# Side chains at the interface of an antibody and acyl carrier protein

The surface this antibody Fv covers on bacterial acyl carrier protein is largely helical. An aspartate and a histidine sit side by side, next to nonpolar residues contributed by helices and a connecting loop.

Target sequence: MTNSQDIAQRVRQVLAQQARLSHDALTLDDTADLYQAGMTSHASVNVMLALEAEFDVEFPDHMLTRAVFASISAITAAVARLTDA

Starting design: VH: EVQLVQSGAEVKKPGASVKVSCKASGYTFTDLHLHWVRQAPGQGLEWIGGIMLFFGKIKYRQKFQGRVTMTADTSTSTVYMELSSLRSEDTAVYYCAREVFYPVSGTLYAYFDVWGQGTLVTVSS VL: DVQVTQSPSSLSASVGDRVTITCRSSQSLDSSNGGNFLSWYLHKPGKAPQLLIYEVSNRASGVPDRFSGSGSGTDFTLTISSLQPEDFATYYCMQAVDNIYTFGQGTKVEIK

In silico complex, binder last:
Amino acid sequence: MTNSQDIAQRVRQVLAQQARLSHDALTLDDTADLYQAGMTSHASVNVMLALEAEFDVEFPDHMLTRAVFASISAITAAVARLTDA
Amino acid sequence: EVQLVQSGAEVKKPGASVKVSCKASGYTFTDLHLHWVRQAPGQGLEWIGGIMLFFGKIKYRQKFQGRVTMTADTSTSTVYMELSSLRSEDTAVYYCAREVFYPVSGTLYAYFDVWGQGTLVTVSS
Amino acid sequence: DVQVTQSPSSLSASVGDRVTITCRSSQSLDSSNGGNFLSWYLHKPGKAPQLLIYEVSNRASGVPDRFSGSGSGTDFTLTISSLQPEDFATYYCMQAVDNIYTFGQGTKVEIK
């Protein structure tokens, strides 16, 4: 029952709990740069771990880059690939 | 414009250590991963390990675990690889390589797009 | 670890010949994460390796049309449609699945 809208909403919930953003993760634009919105590299490790737990996936090392975690849309695309979307 | 420039050739005795540097330029250093690959005489390419600079994670091939240490200096955009307890079979050209991972239009791929010029390390008794 | 084995280990061919190099992995590289991370590199003595093909069949920037890649599962092929004098080199496939990078043993192409 996963799809792009469901994945993005669950990603927003993880960010709201973990990322310490200057804006509300539930309303932030999907393409907004999360690091410019206040997420630190340390917070992104916590986000990564929470996403792995939420979606029952493991991020391969090659996905551990700024670009993959820089926006809700980028995270959503990565998770969709990992959940066999 | 993107370049990886490595330190010069080294000659070492068995049991010593060697530290090879790789200076990156032409891109934001911490955005992409850097890896070390070697080629011994008459042999193929062999991956040693890599560093995920943005997340600060390092991974070594199991064969080198315990003998290799990779570090980075973000102020100089330089990665180092140190290999200890050298043996004659460690004689090789050591390359650093940049891994590109870019989710363009939902396409995911990983490959080594830019390589350093290579550093010859010779271990001789 | 996933192993990849190339064949042949070496070959000699004339300019203009069609050359085919194969790469076989010990397990399927068709991943549920949608990627097949099989890539091909060219390596000449005294020079750094050069990316030719990524994700099985995509040519890297600046790589001539005569190079093509194909395959799926465990069997992959690099083809040089019309061999040129500058194609003298050793060719390597590489897999990058499971966060471990493994090269084939190489195929040396000698031009007569």

Binder residues carry the prefix HC (heavy chain) or LC (light chain), and unprefixed residues belong to the target. Numbering is sequential along each chain. All structures and outcomes here are computed predictions, untested by experiment.

## Round 1: HC F54D

HC F54, in CDR-H2, rests against target Y35 and R66. Applied to the starting design, HC F54D is predicted to disfavor binding.

The variant cannot be placed reliably on the target. Aspartate could in principle pair with R66, but it probably cannot replace the ring's broad contact surface.

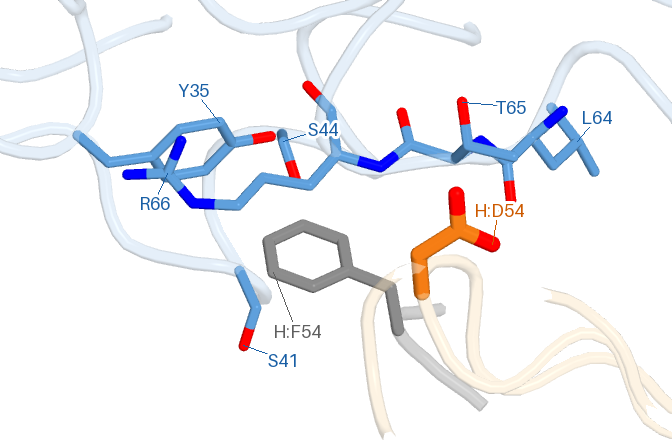
HC F54D on the earlier design's pose, with the old side chain gray, the new one orange, and target residues including Y35 and R66 blue. Throughout, dashed lines are the polar contacts of just the one model drawn; the text counts only contacts that most of the models share.

## Round 2: HC H33K

HC H33, in CDR-H1, touches H62 and T65 and hydrogen-bonds to the L64 backbone. With HC H33K, affinity for the target is expected to decrease.

The new geometry is uncertain. A long, charged lysine may fit poorly so close to the target's backbone.

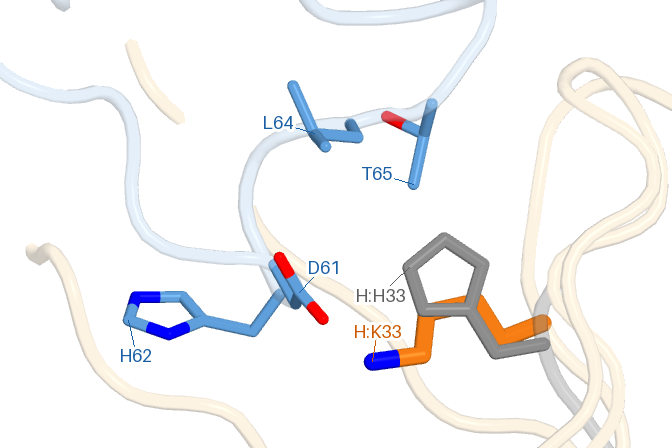
HC H33K beside target D61, H62, L64 and T65.

## Round 3: HC F54H

This substitution puts histidine in place of the phenyl ring that meets Y35 and R66. Predicted affinity after HC F54H is reduced.

No dependable structure emerges. Taken with the aspartate result, this suggests that the position needs hydrophobic surface, which a smaller, polar ring supplies poorly.

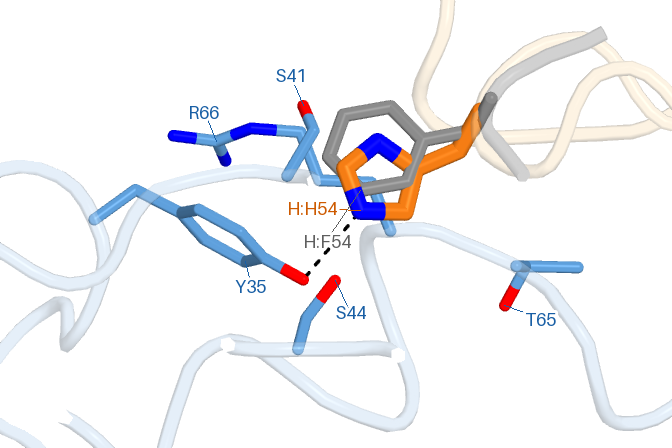
HC F54H near target Y35, T65 and R66.

## Round 4: LC L38F/N99D

LC L38, in CDR-L1, has no lasting contact with the target. LC N99, in CDR-L3, touches P60 and D61 and hydrogen-bonds to the D61 backbone. Introduced into the starting design, LC L38F/N99D produces a predicted loss in binding.

The new contacts are unresolved. Aspartate lacks the amide's hydrogen-bond donor and may repel D61, although the bulkier LC F38 could also be responsible.

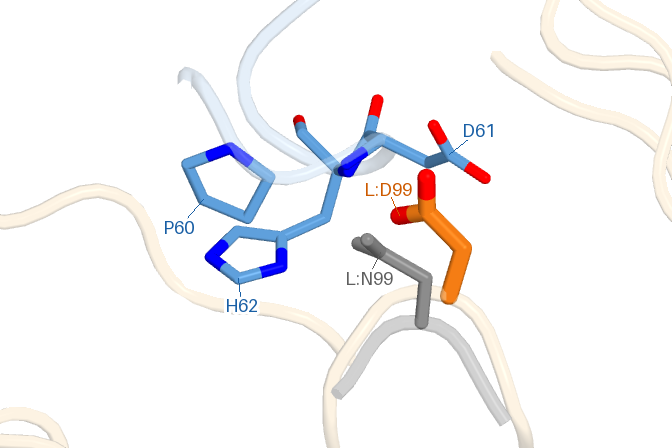
LC N99D overlaid on the earlier pose, with target P60, D61 and H62.

## Round 5: HC M52F/LC N33Q

HC M52, in CDR-H2, lies against D61, while LC N33, in CDR-L1, only grazes R81 and L82. With HC M52F/LC N33Q on the binder, modelled binding is down relative to the starting design.

The model gives no trustworthy placement. A rigid ring may not fit where flexible methionine does, but the two substitutions cannot be judged separately.

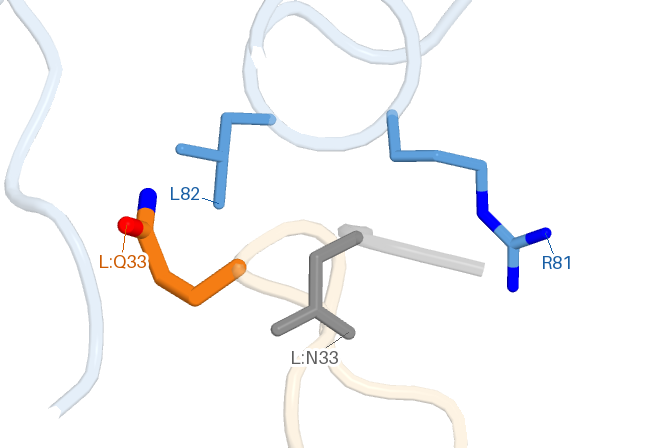
LC N33Q overlaid on the earlier pose, with target R81 and L82.

## Round 6: HC F101Y

HC F101, in CDR-H3, sits against H62, M63 and V68. Given HC F101Y, predicted binding drops.

The binding geometry is unclear. In this background, the added hydroxyl may be awkward to accommodate beside nonpolar side chains.

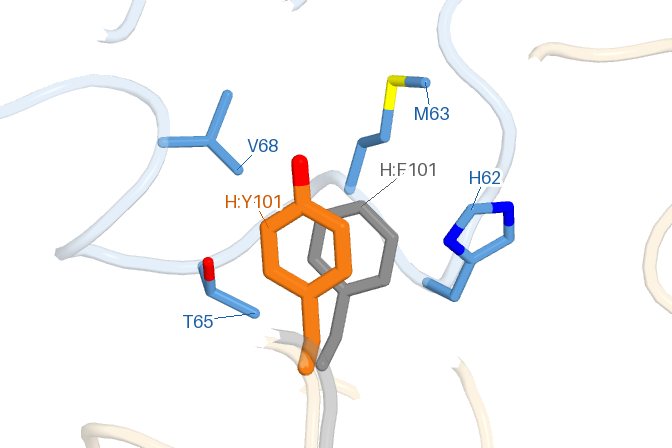
HC F101Y beside target H62, M63 and V68.

## Round 7: LC N99R

Arginine replaces the asparagine that contacts P60 and bonds to the D61 backbone. Applied to the starting design, LC N99R is predicted to disfavor binding.

There is no reliable structure to inspect. A positive charge near D61 looks attractive, but a short amide probably suits the backbone contact better.

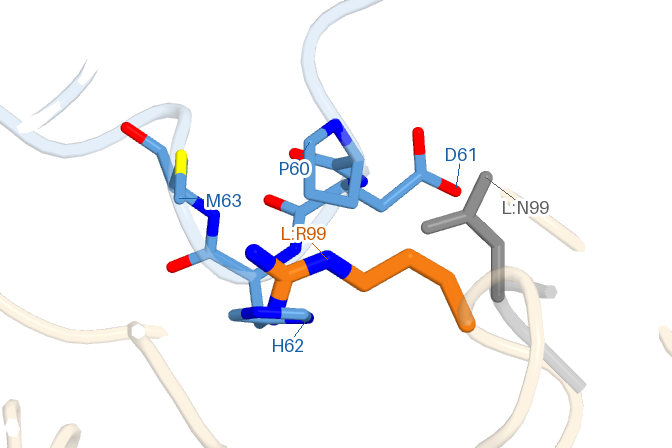
LC N99R overlaid on the earlier pose, with target P60 through M63.

## Round 8: HC K59V/F101I

HC K59, in CDR-H2, forms a salt bridge with D61, and HC F101 covers H62, M63 and V68. With HC K59V/F101I, affinity is expected to decrease.

Valine cannot keep the salt bridge, and isoleucine removes an aromatic face. With the placement uncertain, either change could explain the loss.

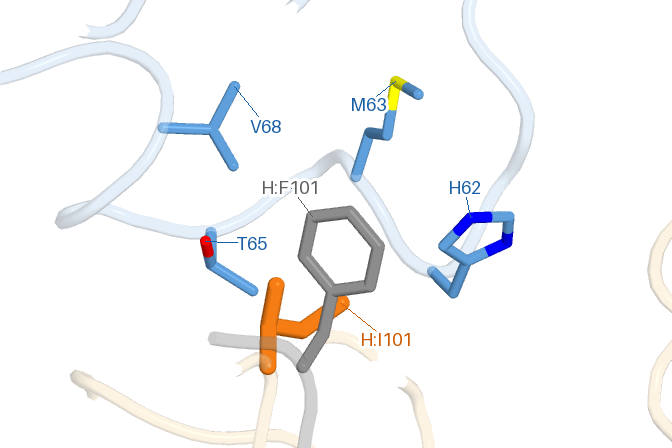
HC F101I beside target H62, M63 and V68.

## Round 9: HC H33N

Asparagine replaces the CDR-H1 histidine that touches H62 and T65 and bonds to the L64 backbone. Predicted affinity after HC H33N is greatly improved, and this becomes the best design so far.

HC N33 hydrogen-bonds to the backbone of D61 instead. In CDR-H3, HC E99 gains contact with H62 and HC P103 with A67. A compact amide, unlike histidine or lysine, may let neighboring loops settle against the target.

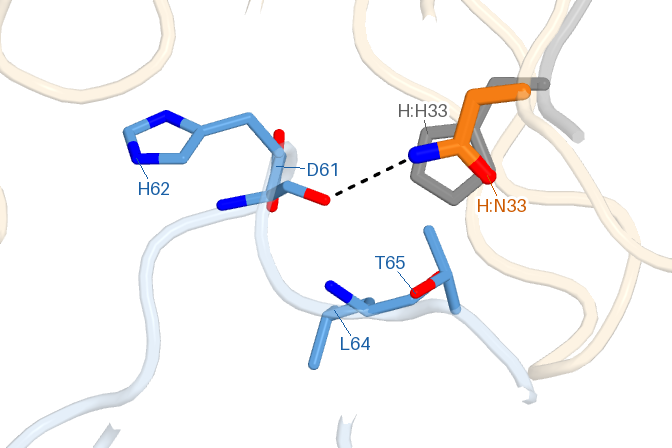
HC H33N beside target D61, H62, L64 and T65.

## Round 10: LC S31K/A96L

LC S31, in CDR-L1, lightly brushes R81 and A85, and LC A96, in CDR-L3, makes no consistent contact. Introduced into the best design so far, LC S31K/A96L produces a predicted gain in binding. Both substitutions are carried forward with HC H33N.

LC K31 now rests on A85, and LC L96 reaches H62. The longer side chains plausibly close gaps, though their separate contributions are unknown.

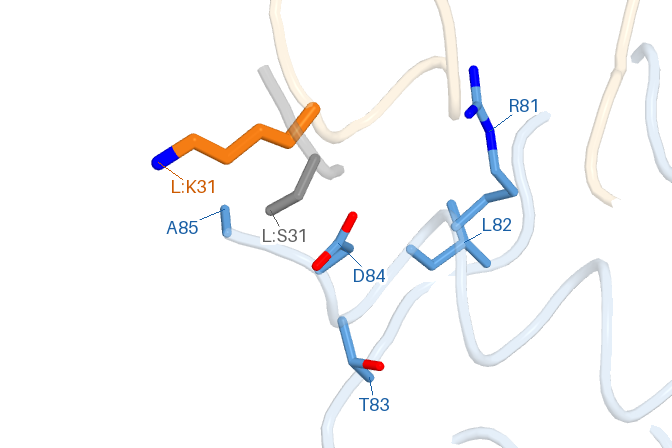
LC S31K beside target R81 through A85.

## Round 11: LC F37M

LC F37, in CDR-L1, leans on H62. With LC F37M on the binder, computed binding is about flat relative to the best design so far, so phenylalanine stays.

Methionine still contacts H62, although a backbone hydrogen bond between LC N33 and H62 disappears. An aromatic ring seems unnecessary here.

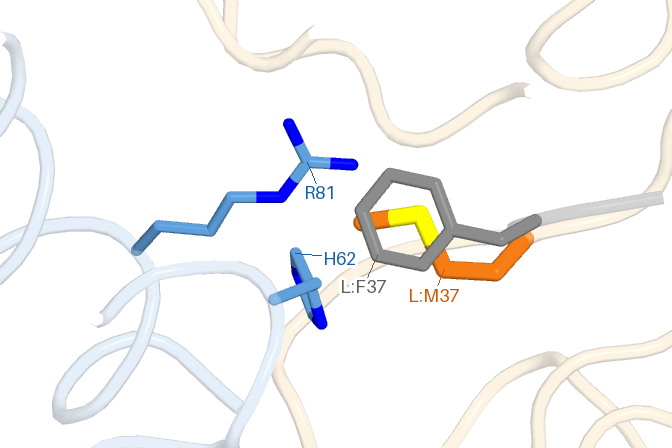
LC F37M with target H62 and R81.

## Round 12: HC F101Y/G106D

Within CDR-H3, HC F101 contacts H62, M63 and V68, while HC G106 just skims R81. Given HC F101Y/G106D, predicted binding stays roughly level, and neither substitution is kept.

Tyrosine keeps the same partners, and HC D106 remains at the fringe of R81 without a salt bridge. Tyrosine was unfavorable in round 6, so either the intervening substitutions make the interface more tolerant or the aspartate offsets a cost.

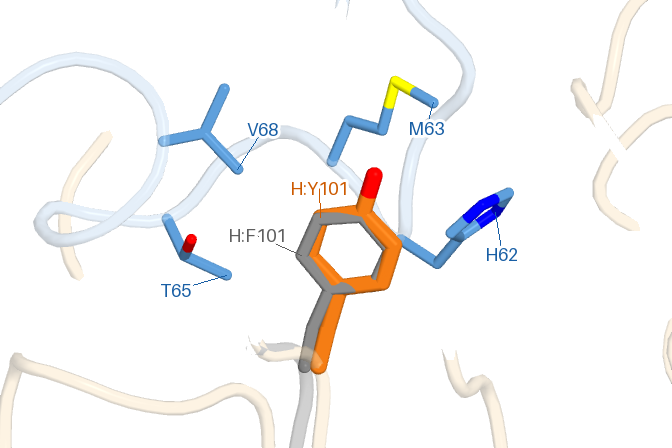
HC F101Y near target H62, M63, T65 and V68.

## Round 13: HC G106Y

A large aromatic side chain replaces the glycine at the edge of R81. Applied to the best design so far, HC G106Y is predicted to be about binding-neutral and is not retained.

The tyrosine finds no stable contact with the target. It probably faces solvent, where bulk matters little.

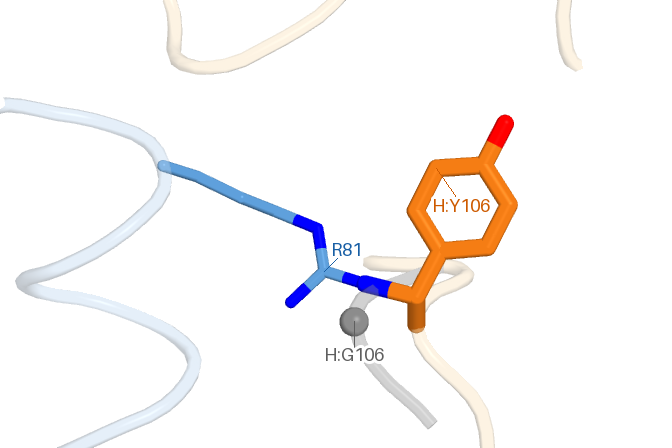
HC G106Y with target R81.

## Round 14: HC F101I/LC F37G

Both phenylalanines touch H62, and HC F101 also meets M63 and V68. With HC F101I/LC F37G, affinity is expected to stay about where it is, and the pair is not adopted.

Isoleucine keeps the ring's partners and adds T65, while LC G37 loses touch with the target. HC L108 gains a backbone hydrogen bond to H62 and contacts with M63 and A77. The hydrogen bonds from HC N33 to D61 and from LC N33 to H62 are lost, so gains and losses may cancel.

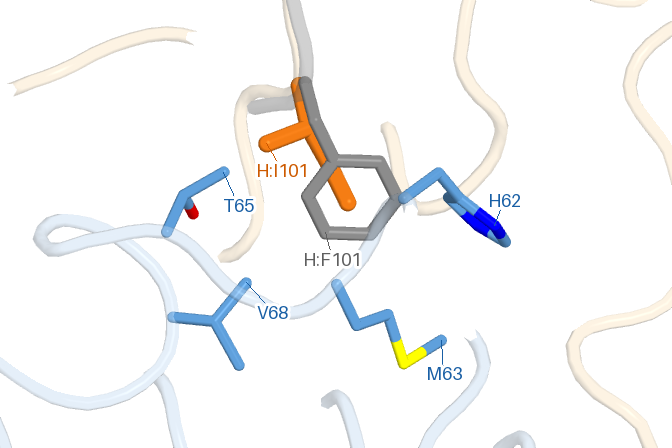
HC F101I near target H62, M63, T65 and V68.

## Round 15: HC P103I

HC P103, in CDR-H3, has only glancing contact with A67, V68 and A74. Predicted affinity after HC P103I is improved, and the substitution is carried forward.

Isoleucine lies against helical A77 and A78, and HC L108 gains contact with M63. This nonpolar packing apparently outweighs losing the contact of HC A110 with H62 and the backbone hydrogen bonds of LC N33 to H62 and LC G34 to R81.

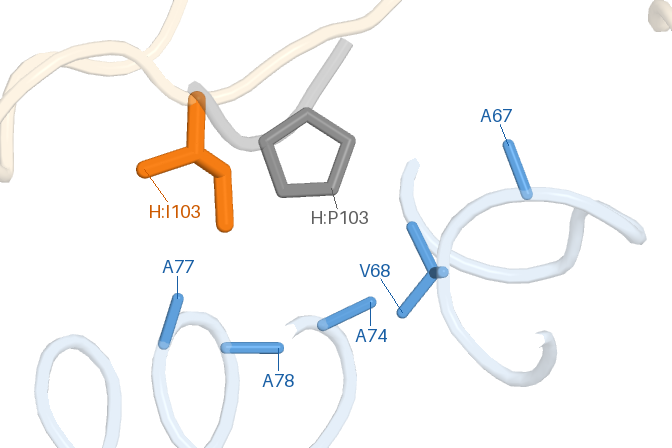
HC P103I with target A67, V68, A74, A77 and A78.

## Round 16: HC M52Y

HC M52 now touches both D61 and L64. Introduced into the best design so far, HC M52Y produces a large predicted loss in binding, so methionine stays.

Tyrosine keeps D61 but loses L64. Although HC K57 gains contact with D61, HC N33 loses its bond to that residue's backbone and HC F55 parts from M48. The rigid ring probably displaces its neighbors, which is also consistent with round 5.

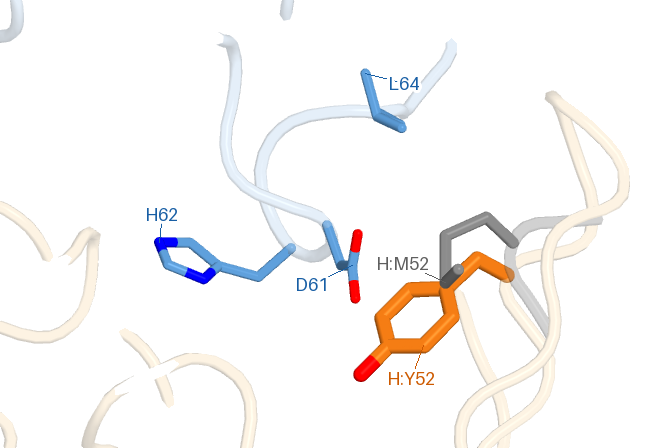
HC M52Y beside target D61, H62 and L64.

## What this target wants from a binder

The best design overall carries HC H33N/P103I and LC S31K/A96L. It is predicted to bind far better than the start, and its interface is modelled with confidence.

Final design: VH: EVQLVQSGAEVKKPGASVKVSCKASGYTFTDLNLHWVRQAPGQGLEWIGGIMLFFGKIKYRQKFQGRVTMTADTSTSTVYMELSSLRSEDTAVYYCAREVFYIVSGTLYAYFDVWGQGTLVTVSS VL: DVQVTQSPSSLSASVGDRVTITCRSSQSLDKSNGGNFLSWYLHKPGKAPQLLIYEVSNRASGVPDRFSGSGSGTDFTLTISSLQPEDFATYYCMQLVDNIYTFGQGTKVEIK

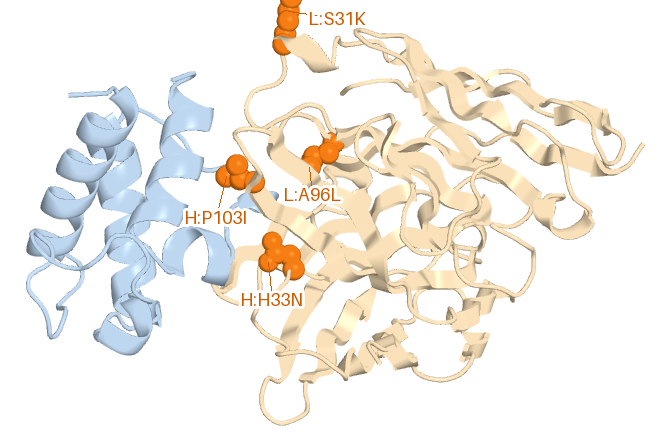
The final complex, with the target pale blue, the binder pale orange, and side chains that differ from the start as orange spheres.

Around target D61, the predictions favor short amides at HC 33 and LC 99 to bond to the backbone. HC K57 supplies a salt bridge, and flexible HC M52 spans D61 and L64.

Elsewhere they favor hydrophobic coverage: HC F54 against Y35 and R66, HC F55 on V45, M48, L64 and F69, HC L108 on M63, and HC I103 on A77 and A78. HC E99, HC F101, LC F37 and LC L96 surround H62, with LC L96 favored jointly with LC K31. In the improved background, HC 101, HC 106 and LC 37 tolerate the substitutions tried, without gain.

The predictions argue against polar replacements at HC 54, lysine at HC 33, charge at LC 99 and aromatic rings at HC 52. For the last two positions, the clearest evidence comes from the single substitutions LC N99R and HC M52Y.